# Designing an antibody against a DUF4158 protein

The target is a DUF4158 domain-containing protein from Nocardiopsaceae, possibly just one domain of it.

Target sequence: MPRVLYMQDRRTRETWPFLTLHDDGSLTTDDAQMVKAVPRLRAKLGYSDERVFEYWKTKGNAYVRYFEA

The binder is an antibody Fv, numbered sequentially along each of its chains, VH and VL.

Starting design: VH: QVQLVQSGAEVKKPGSSVKVSCKASGGTSNDYVLSWVRQAPGQGLEWMGGIEVLPEIINYAQKFQGRVTITADESTSTAYMELSSLRSEDTAVYYCARDEGDDDDGNVYYDLALEIWGQGTTVTVSS VL: QSALTQPASVSASPGQSITISCTGTSSDNGGGLIVSWYQQHPGKAPKLLIFDNTKRPSGVSHRFSGSKSGNTASLTISGLQAEDEADYYCASADRRYHMVFGTGTKVTVL

Predicted complex (target, then binder):
Amino acid sequence: MPRVLYMQDRRTRETWPFLTLHDDGSLTTDDAQMVKAVPRLRAKLGYSDERVFEYWKTKGNAYVRYFEA
Amino acid sequence: QVQLVQSGAEVKKPGSSVKVSCKASGGTSNDYVLSWVRQAPGQGLEWMGGIEVLPEIINYAQKFQGRVTITADESTSTAYMELSSLRSEDTAVYYCARDEGDDDDGNVYYDLALEIWGQGTTVTVSS
Amino acid sequence: QSALTQPASVSASPGQSITISCTGTSSDNGGGLIVSWYQQHPGKAPKLLIFDNTKRPSGVSHRFSGSKSGNTASLTISGLQAEDEADYYCASADRRYHMVFGTGTKVTVL
């Protein structure tokens, strides 16, 4: 089953898909900023796509949080 | 404690460019948000742009889009801001400032609140 | 982010309390205003006093407190001291990391 990391605006509570980890271990995104940033993050960290997905779950800020449903 | 040390004062002619550096020292994480903020003499603070270094997301204030370039070199712990096509109204003190974030139940997140500030770099644009 | 409006100046005598407002536009999409507050003495870099509307970083005096009601955030300085004479700025950002600073408030201790 694909795993999906969601992004939520903490002020409005609007929520939409952010990262998708597919059954084959590939990581995709429809977020325009992240299309370029995910490959750079993989290169900088030396992580697999699955490990990037798990790492991103630790990210967040006062205006946005990330969570897996 | 992290400290941000900026490059020295600059005197520039109109039409030229300036590149200000901001070097971090001390125990730093690899995850931070860094902003560039300027202040013209007698004026308020003005956000120019910022960078979240992982995954390297860069945003610019609309006013500076096309004239400002923000970069970071993680190997030297140094961020840069370059402002081109300088005008006299670009005379200001330029600050770098960072949000180290807070630990939230074992997660690191950012308040987008600028906790640590560099000392400022005065840029004077005159003929 | 739209402009954040602050009063241009506020003054009071030592020991008194003052409150500085920071008002965003009423066009917000129901999420409300989230601000940070900064103190700046002449010739110095700003210093963070309050984040997330109400939270104090380690080492900031409890005389500084933040609050929010609707589209207005407030910084309260209680027990005003001479050292509190400075400029004060609010700031806010959106979820895409675009920040805006308020217009600034000069605090004078009489």

The target site includes a helical face bearing Q33, A37, R40, K44 and W56, a loop from K59 to Y63, and a strand-and-loop region around D9, R11 and W16. Every structure and effect on binding described here comes from computation, not experiment.

## 1. VL positions 32, 95, 96 and 97

What happens when VL takes G to I at position 32, R to K at 95, R to K at 96 and Y to N at 97?

The design comes out behind in the prediction, with no reliable placement on the target. In the starting design, VL R95 and R96 form salt bridges with target D9 and D31. Lysine keeps the charge but may not reproduce arginine's geometry, though any of the mutations could be responsible.

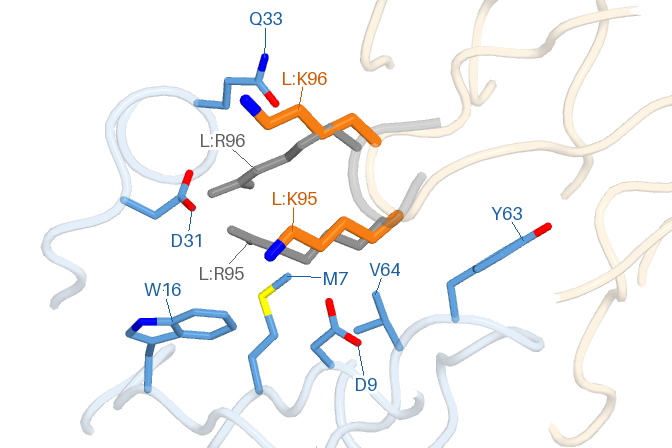
VL R to K at 95 and 96 near target D9, W16, D31 and Q33, with old side chains gray, new ones orange and target residues blue. These views use one predicted model apiece and draw its polar contacts as dashes; the text follows the consensus of the predictions, so the two can differ.

## 2. VH positions 31, 109 and 111, and VL position 29

How does the starting design respond to VH D to E at 31, Y to F at 109 and D to L at 111, plus VL N to G at 29?

Predicted binding is essentially unchanged. VH E31 keeps the salt bridge to target K59 but loses the hydrogen bond to Y55. VH F109 makes backbone hydrogen bonds to target G60 and A62, and VH L111 rests against target N61. Gains and losses may cancel, so none of the mutations is kept.

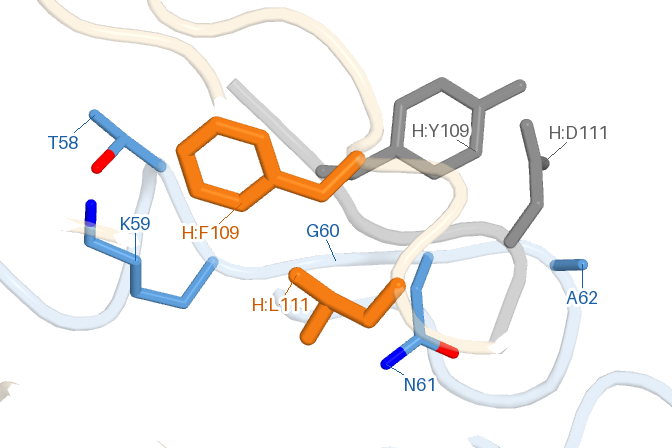
VH Y to F at 109 and D to L at 111 beside target T58 through A62.

## 3. VL position 95

What does R to Y at position 95, in CDR-L3, do?

The prediction stays about level. Tyrosine gives up the salt bridge to target D9, keeps contact with W16 and Y63, and adds M7 and V64. Extra nonpolar contact plausibly offsets the lost charge pair. Arginine stays.

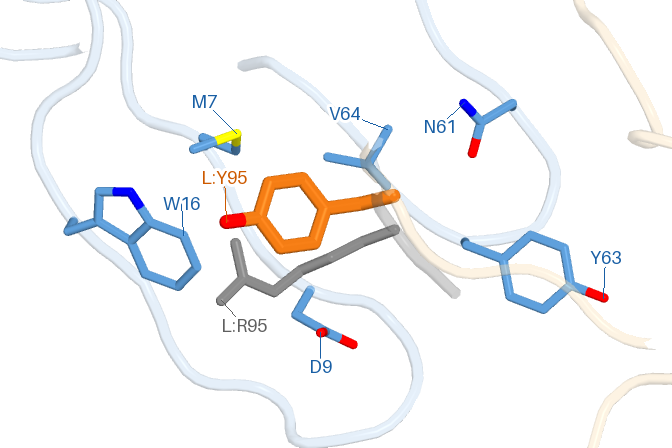
VL R to Y at 95 among target M7, D9, W16, Y63 and V64.

## 4. VL position 32

Does G to A at position 32, in CDR-L1, matter?

Predicted binding hardly moves. Glycine's backbone hydrogen bond to target R11 gives way to alanine lying against that residue, apparently an even exchange. The starting design remains the best design so far.

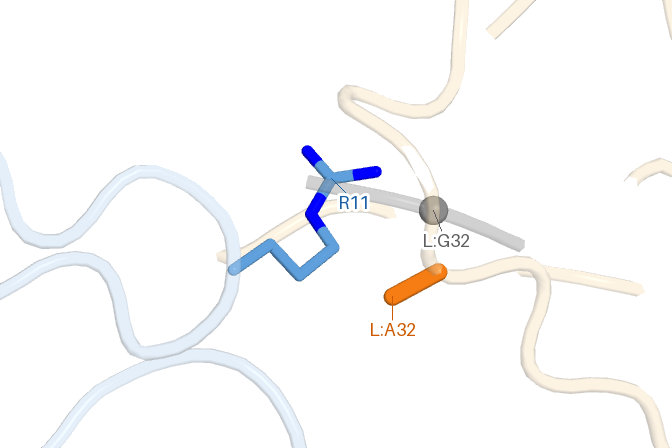
VL G to A at 32 beside target R11.

## 5. VL position 29

What follows from N to L at position 29?

The design is less likely to bind, by the model, which finds no convincing pose. The asparagine has no consistent hold on the target, so lost contacts do not explain this. Leucine may disturb the shape of CDR-L1, and it is dropped.

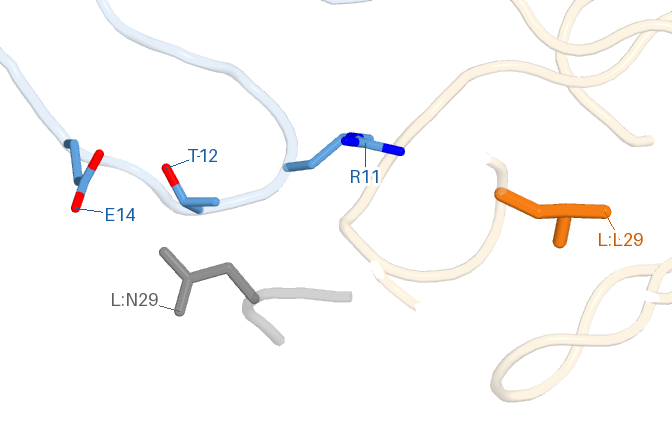
VL N to L at 29, overlaid on the earlier pose near target R11, T12 and E14.

## 6. VL position 29

And N to T at the same position?

Predicted binding matches that of the starting design, which is retained. Like asparagine, threonine makes no lasting contact with the target. This position seems to accept small or polar residues more readily than leucine.

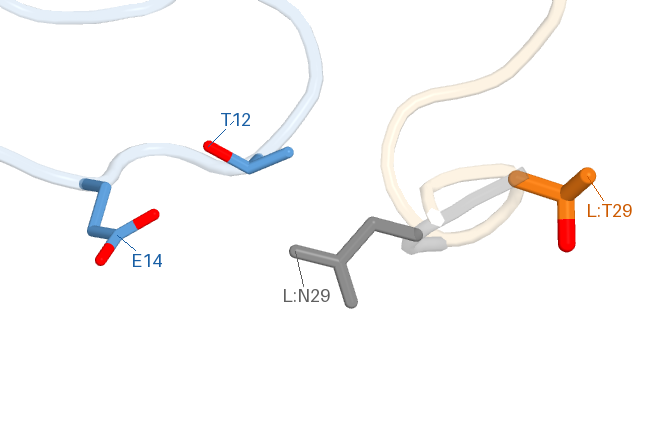
VL N to T at 29 near target T12 and E14.

## 7. VL position 95

How does R to H at position 95 fare?

It is predicted to stabilize the complex, and this becomes the best design so far. Histidine replaces the salt bridge to target D9 with a hydrogen bond and nestles against M7, W16 and V64. Its compact polar ring may combine tyrosine's packing with arginine's attention to D9. VH I57 also gains contact with target Q33, A37 and W56, so the benefit may not be wholly local.

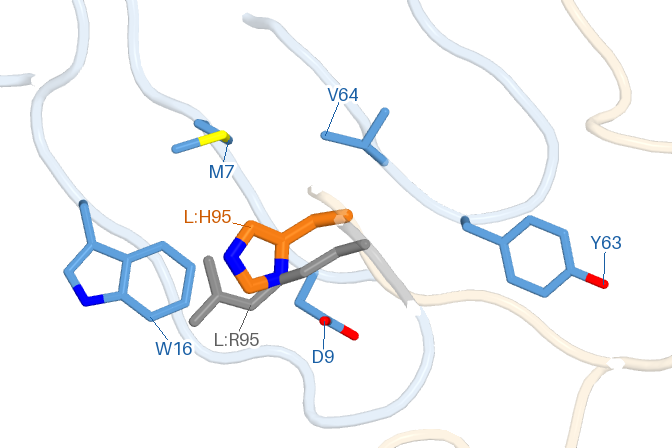
VL R to H at 95 with target M7, D9, W16, Y63 and V64.

## 8. VL position 32

With VL H95 in place, what does G to E at position 32 bring?

This design is predicted to bind more tightly and becomes the best design so far. Glycine's backbone hydrogen bond to target R11 is replaced by a salt bridge to R13. An acid is a natural partner for this arginine-rich loop, although contacts also change in VH, so the bridge need not be the cause.

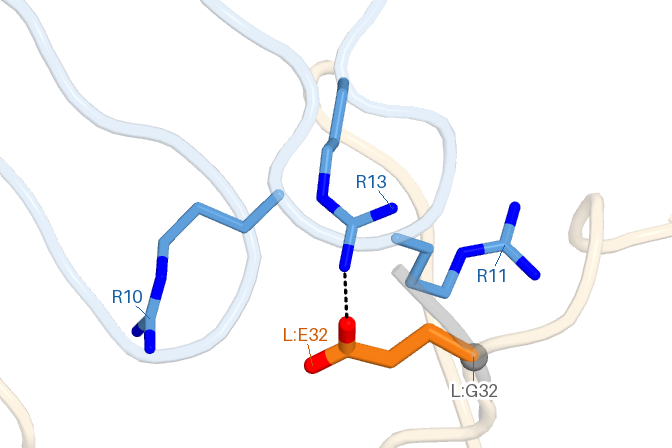
VL G to E at 32 beside target R10, R11 and R13.

## 9. VH position 113

What is the effect of A to P at position 113, in CDR-H3?

The prediction shows no real change. Neither residue engages the target consistently, and the loop appears to tolerate proline's constrained backbone. Alanine stays in the best design so far.

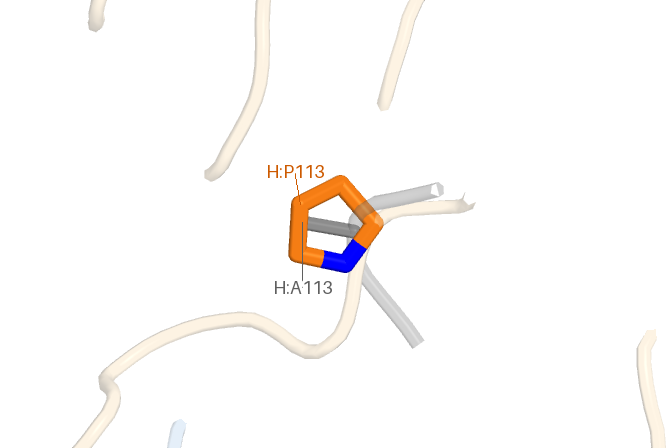
VH A to P at 113, with no target residue close enough to show.

## 10. VH position 57

How does I to L at position 57, in CDR-H2, compare?

Predicted binding is reduced, so isoleucine stays. It lies against target M34, A37 and W56, whereas leucine touches Q33 in place of M34. The two are equal in size, suggesting that this helical surface prefers isoleucine's branch close to the backbone.

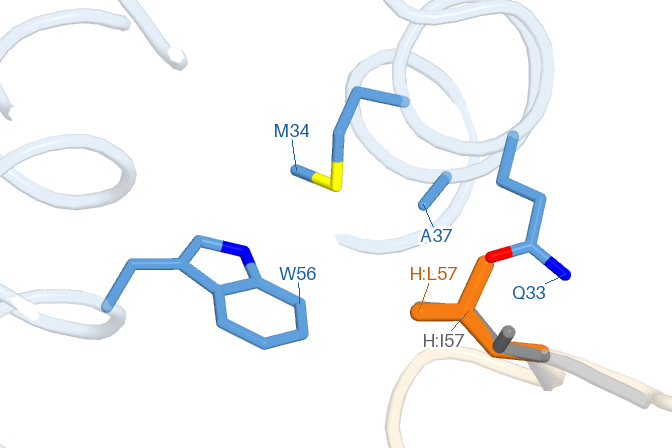
VH I to L at 57 against target Q33, M34, A37 and W56.

## 11. VL positions 28, 29, 32 and 35

What if CDR-L1 takes D to W at 28, N to D at 29, E to R at 32 and V to W at 35?

The design falls far behind in the prediction and is discarded. The pose shifts, the salt bridge from VL position 32 to target R13 disappears, and VL I34 leaves target R10 and R11. Neither tryptophan finds a stable contact. Added bulk and a positive charge beside target arginines are both plausible, unseparated causes.

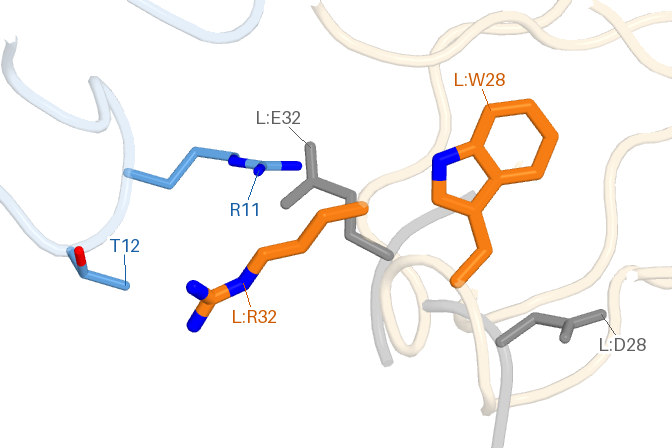
VL E to R at 32 and D to W at 28 near target R11 and T12, with the old binder overlaid on the new pose.

## 12. VL position 97

What does Y to L at position 97, in CDR-L3, do?

It is predicted to destabilize the complex and is not kept. Tyrosine hydrogen-bonds to target N61 and leans on V64, while leucine only grazes N61. In this setting, the shorter side chain without a hydroxyl seems to find no substitute for those contacts.

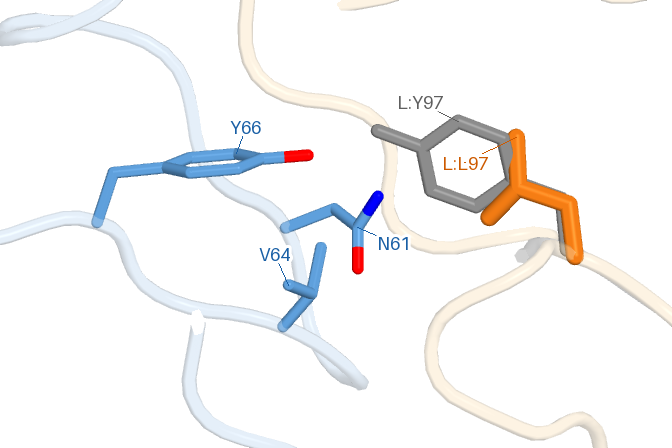
VL Y to L at 97 near target N61, V64 and Y66.

## 13. VH positions 56 and 113, and VL positions 31 and 97

What results from VH E to D at 56 and A to P at 113, together with VL G to A at 31 and Y to L at 97?

Predicted binding is improved, and all four mutations enter the best design so far. The shorter acid at VH 56 moves its salt bridge from target K44 to R40. VL A31 brushes target R11 and T12, VL L97 now rests on target Y63, and VH P113 stays clear of the target.

Alone, VH P113 is neutral and VL L97 unfavorable. The gain may therefore come from VH D56, VL A31 or the combination, but no design separates them.

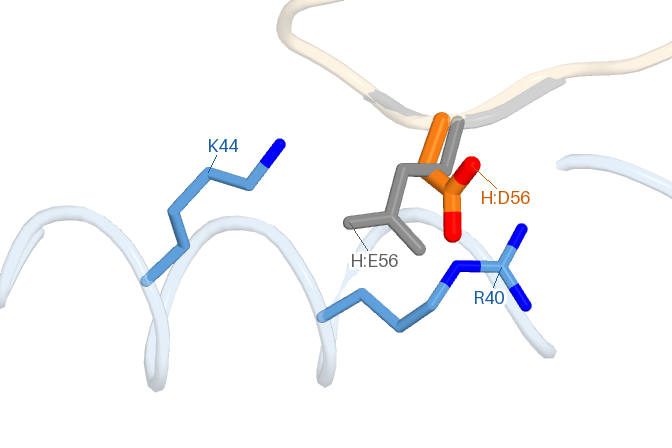
VH E to D at 56 beside target R40 and K44.

## 14. VH position 57

What about I to Y at position 57?

The design is predicted to bind far more weakly. Tyrosine hydrogen-bonds to target Q33 but loses isoleucine's contacts with A37 and W56, and neighboring VH D56 loses its salt bridge to target R40. As with leucine, shape seems to matter, and the ring probably fits too poorly for a hydrogen bond to compensate. Isoleucine is retained.

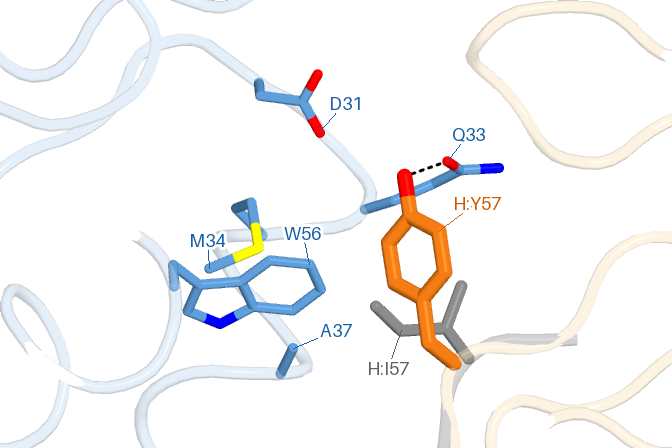
VH I to Y at 57 with target D31, Q33, M34, A37 and W56.

## 15. VH positions 54, 110 and 111, and VL position 32

How do VH L to P at 54, Y to W at 110 and D to L at 111 fare alongside VL E to Y at 32?

The model rates binding much less likely and cannot settle on a pose, so the set is rejected. Beforehand, VH L54 lies against target L45 and Y55, and the backbones of VH L54, VH Y110 and VL E32 hydrogen-bond to target K44, A62 and R11, respectively. Proline or larger rings could distort these loops, but the blame cannot be assigned.

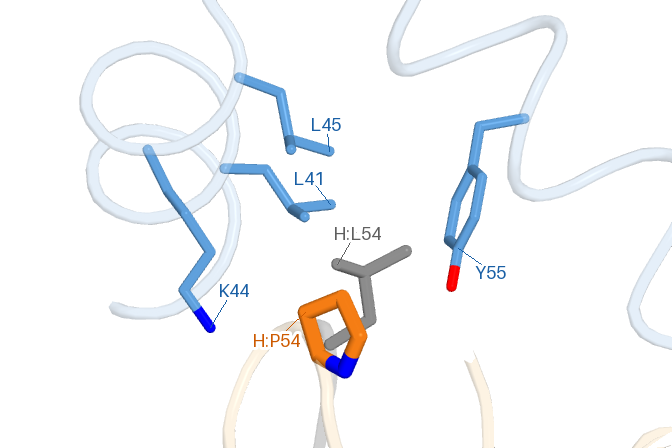
VH L to P at 54, overlaid on the earlier pose near target L41, K44, L45 and Y55.

## 16. VL position 93

What comes of A to V at position 93, in CDR-L3?

It is predicted to destabilize the complex severely. Valine still touches target Y63, but alanine's backbone hydrogen bond to R11 is gone, and VL I34 and L97 lose their hydrogen bond and packing with Y63, respectively. The extra methyl groups probably crowd a tight junction. Alanine stays.

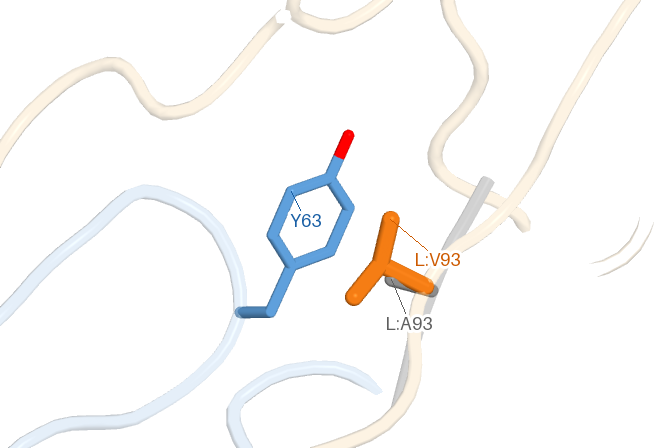
VL A to V at 93 against target Y63.

## 17. VH position 112

Does L to T at position 112, in CDR-H3, make a difference?

Predicted binding is about the same. The smaller threonine loses leucine's contact with target N61, which suggests that this contact contributes little here. The best design so far keeps leucine.

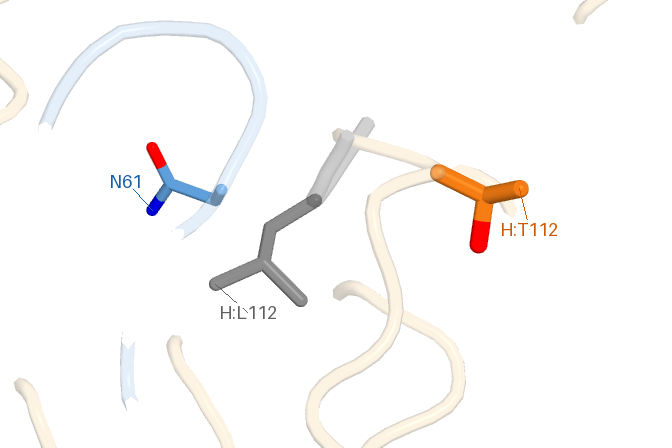
VH L to T at 112 near target N61.

## 18. VL position 32

What does E to Q at position 32 change?

The design comes out level in the prediction, and glutamate is kept. Both residues lie along target R11 and hydrogen-bond to it backbone to backbone. The R13 salt bridge is already absent from the best design so far, so a long polar side chain appears sufficient, even without a charge.

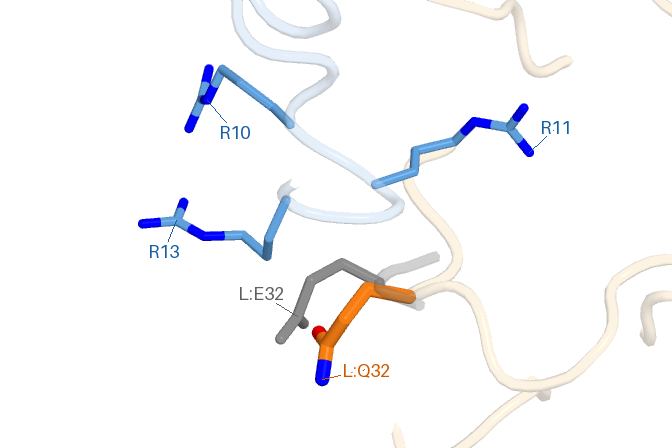
VL E to Q at 32 beside target R10, R11 and R13.

## What this target wants from a binder

Design 13 is the best overall. It is predicted to bind far more tightly than the starting design, with moderate confidence in its interface. It carries VH D56 and P113 and VL A31, E32, H95 and L97.

Final design: VH: QVQLVQSGAEVKKPGSSVKVSCKASGGTSNDYVLSWVRQAPGQGLEWMGGIEVLPDIINYAQKFQGRVTITADESTSTAYMELSSLRSEDTAVYYCARDEGDDDDGNVYYDLPLEIWGQGTTVTVSS VL: QSALTQPASVSASPGQSITISCTGTSSDNGAELIVSWYQQHPGKAPKLLIFDNTKRPSGVSHRFSGSKSGNTASLTISGLQAEDEADYYCASADHRLHMVFGTGTKVTVL

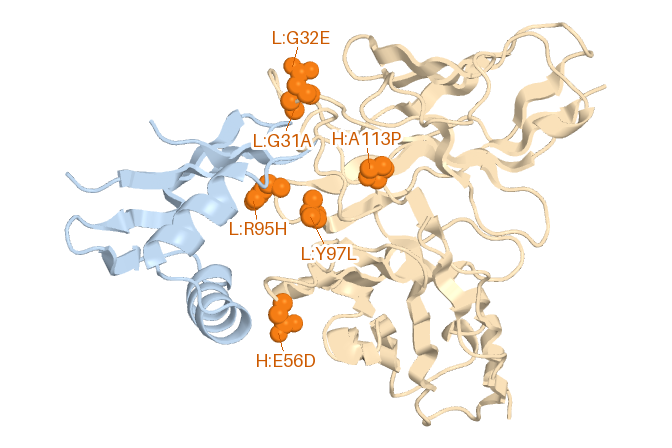
The final complex, with the target pale blue, the binder pale orange and side chains that differ from the start as orange spheres.

On the helical face, the predictions favor isoleucine at VH 57 against target A37 and W56. Nonpolar VH L54 and P55 cover target L45, Y55, L41 and W56, while acidic VH D31, D56 and E74 pair with target K59, R40 and K44, though these contacts are not tested singly. CDR-H3 holds target A62 through the backbone of VH Y110.

In VL, the predictions favor a compact polar ring at 95 between target D9 and W16, a small alanine at 93 beside target Y63, and glutamate or glutamine at 32 along target R11. VL I34 also grips target R11 and Y63, and VL R96 pairs with target D31. Leucine at VL 97 is favored only together with its accompanying mutations.

The predictions argue against leucine or tyrosine at VH 57, valine at VL 93, leucine at VL 29, and loading CDR-L1 with bulky and positive residues at once.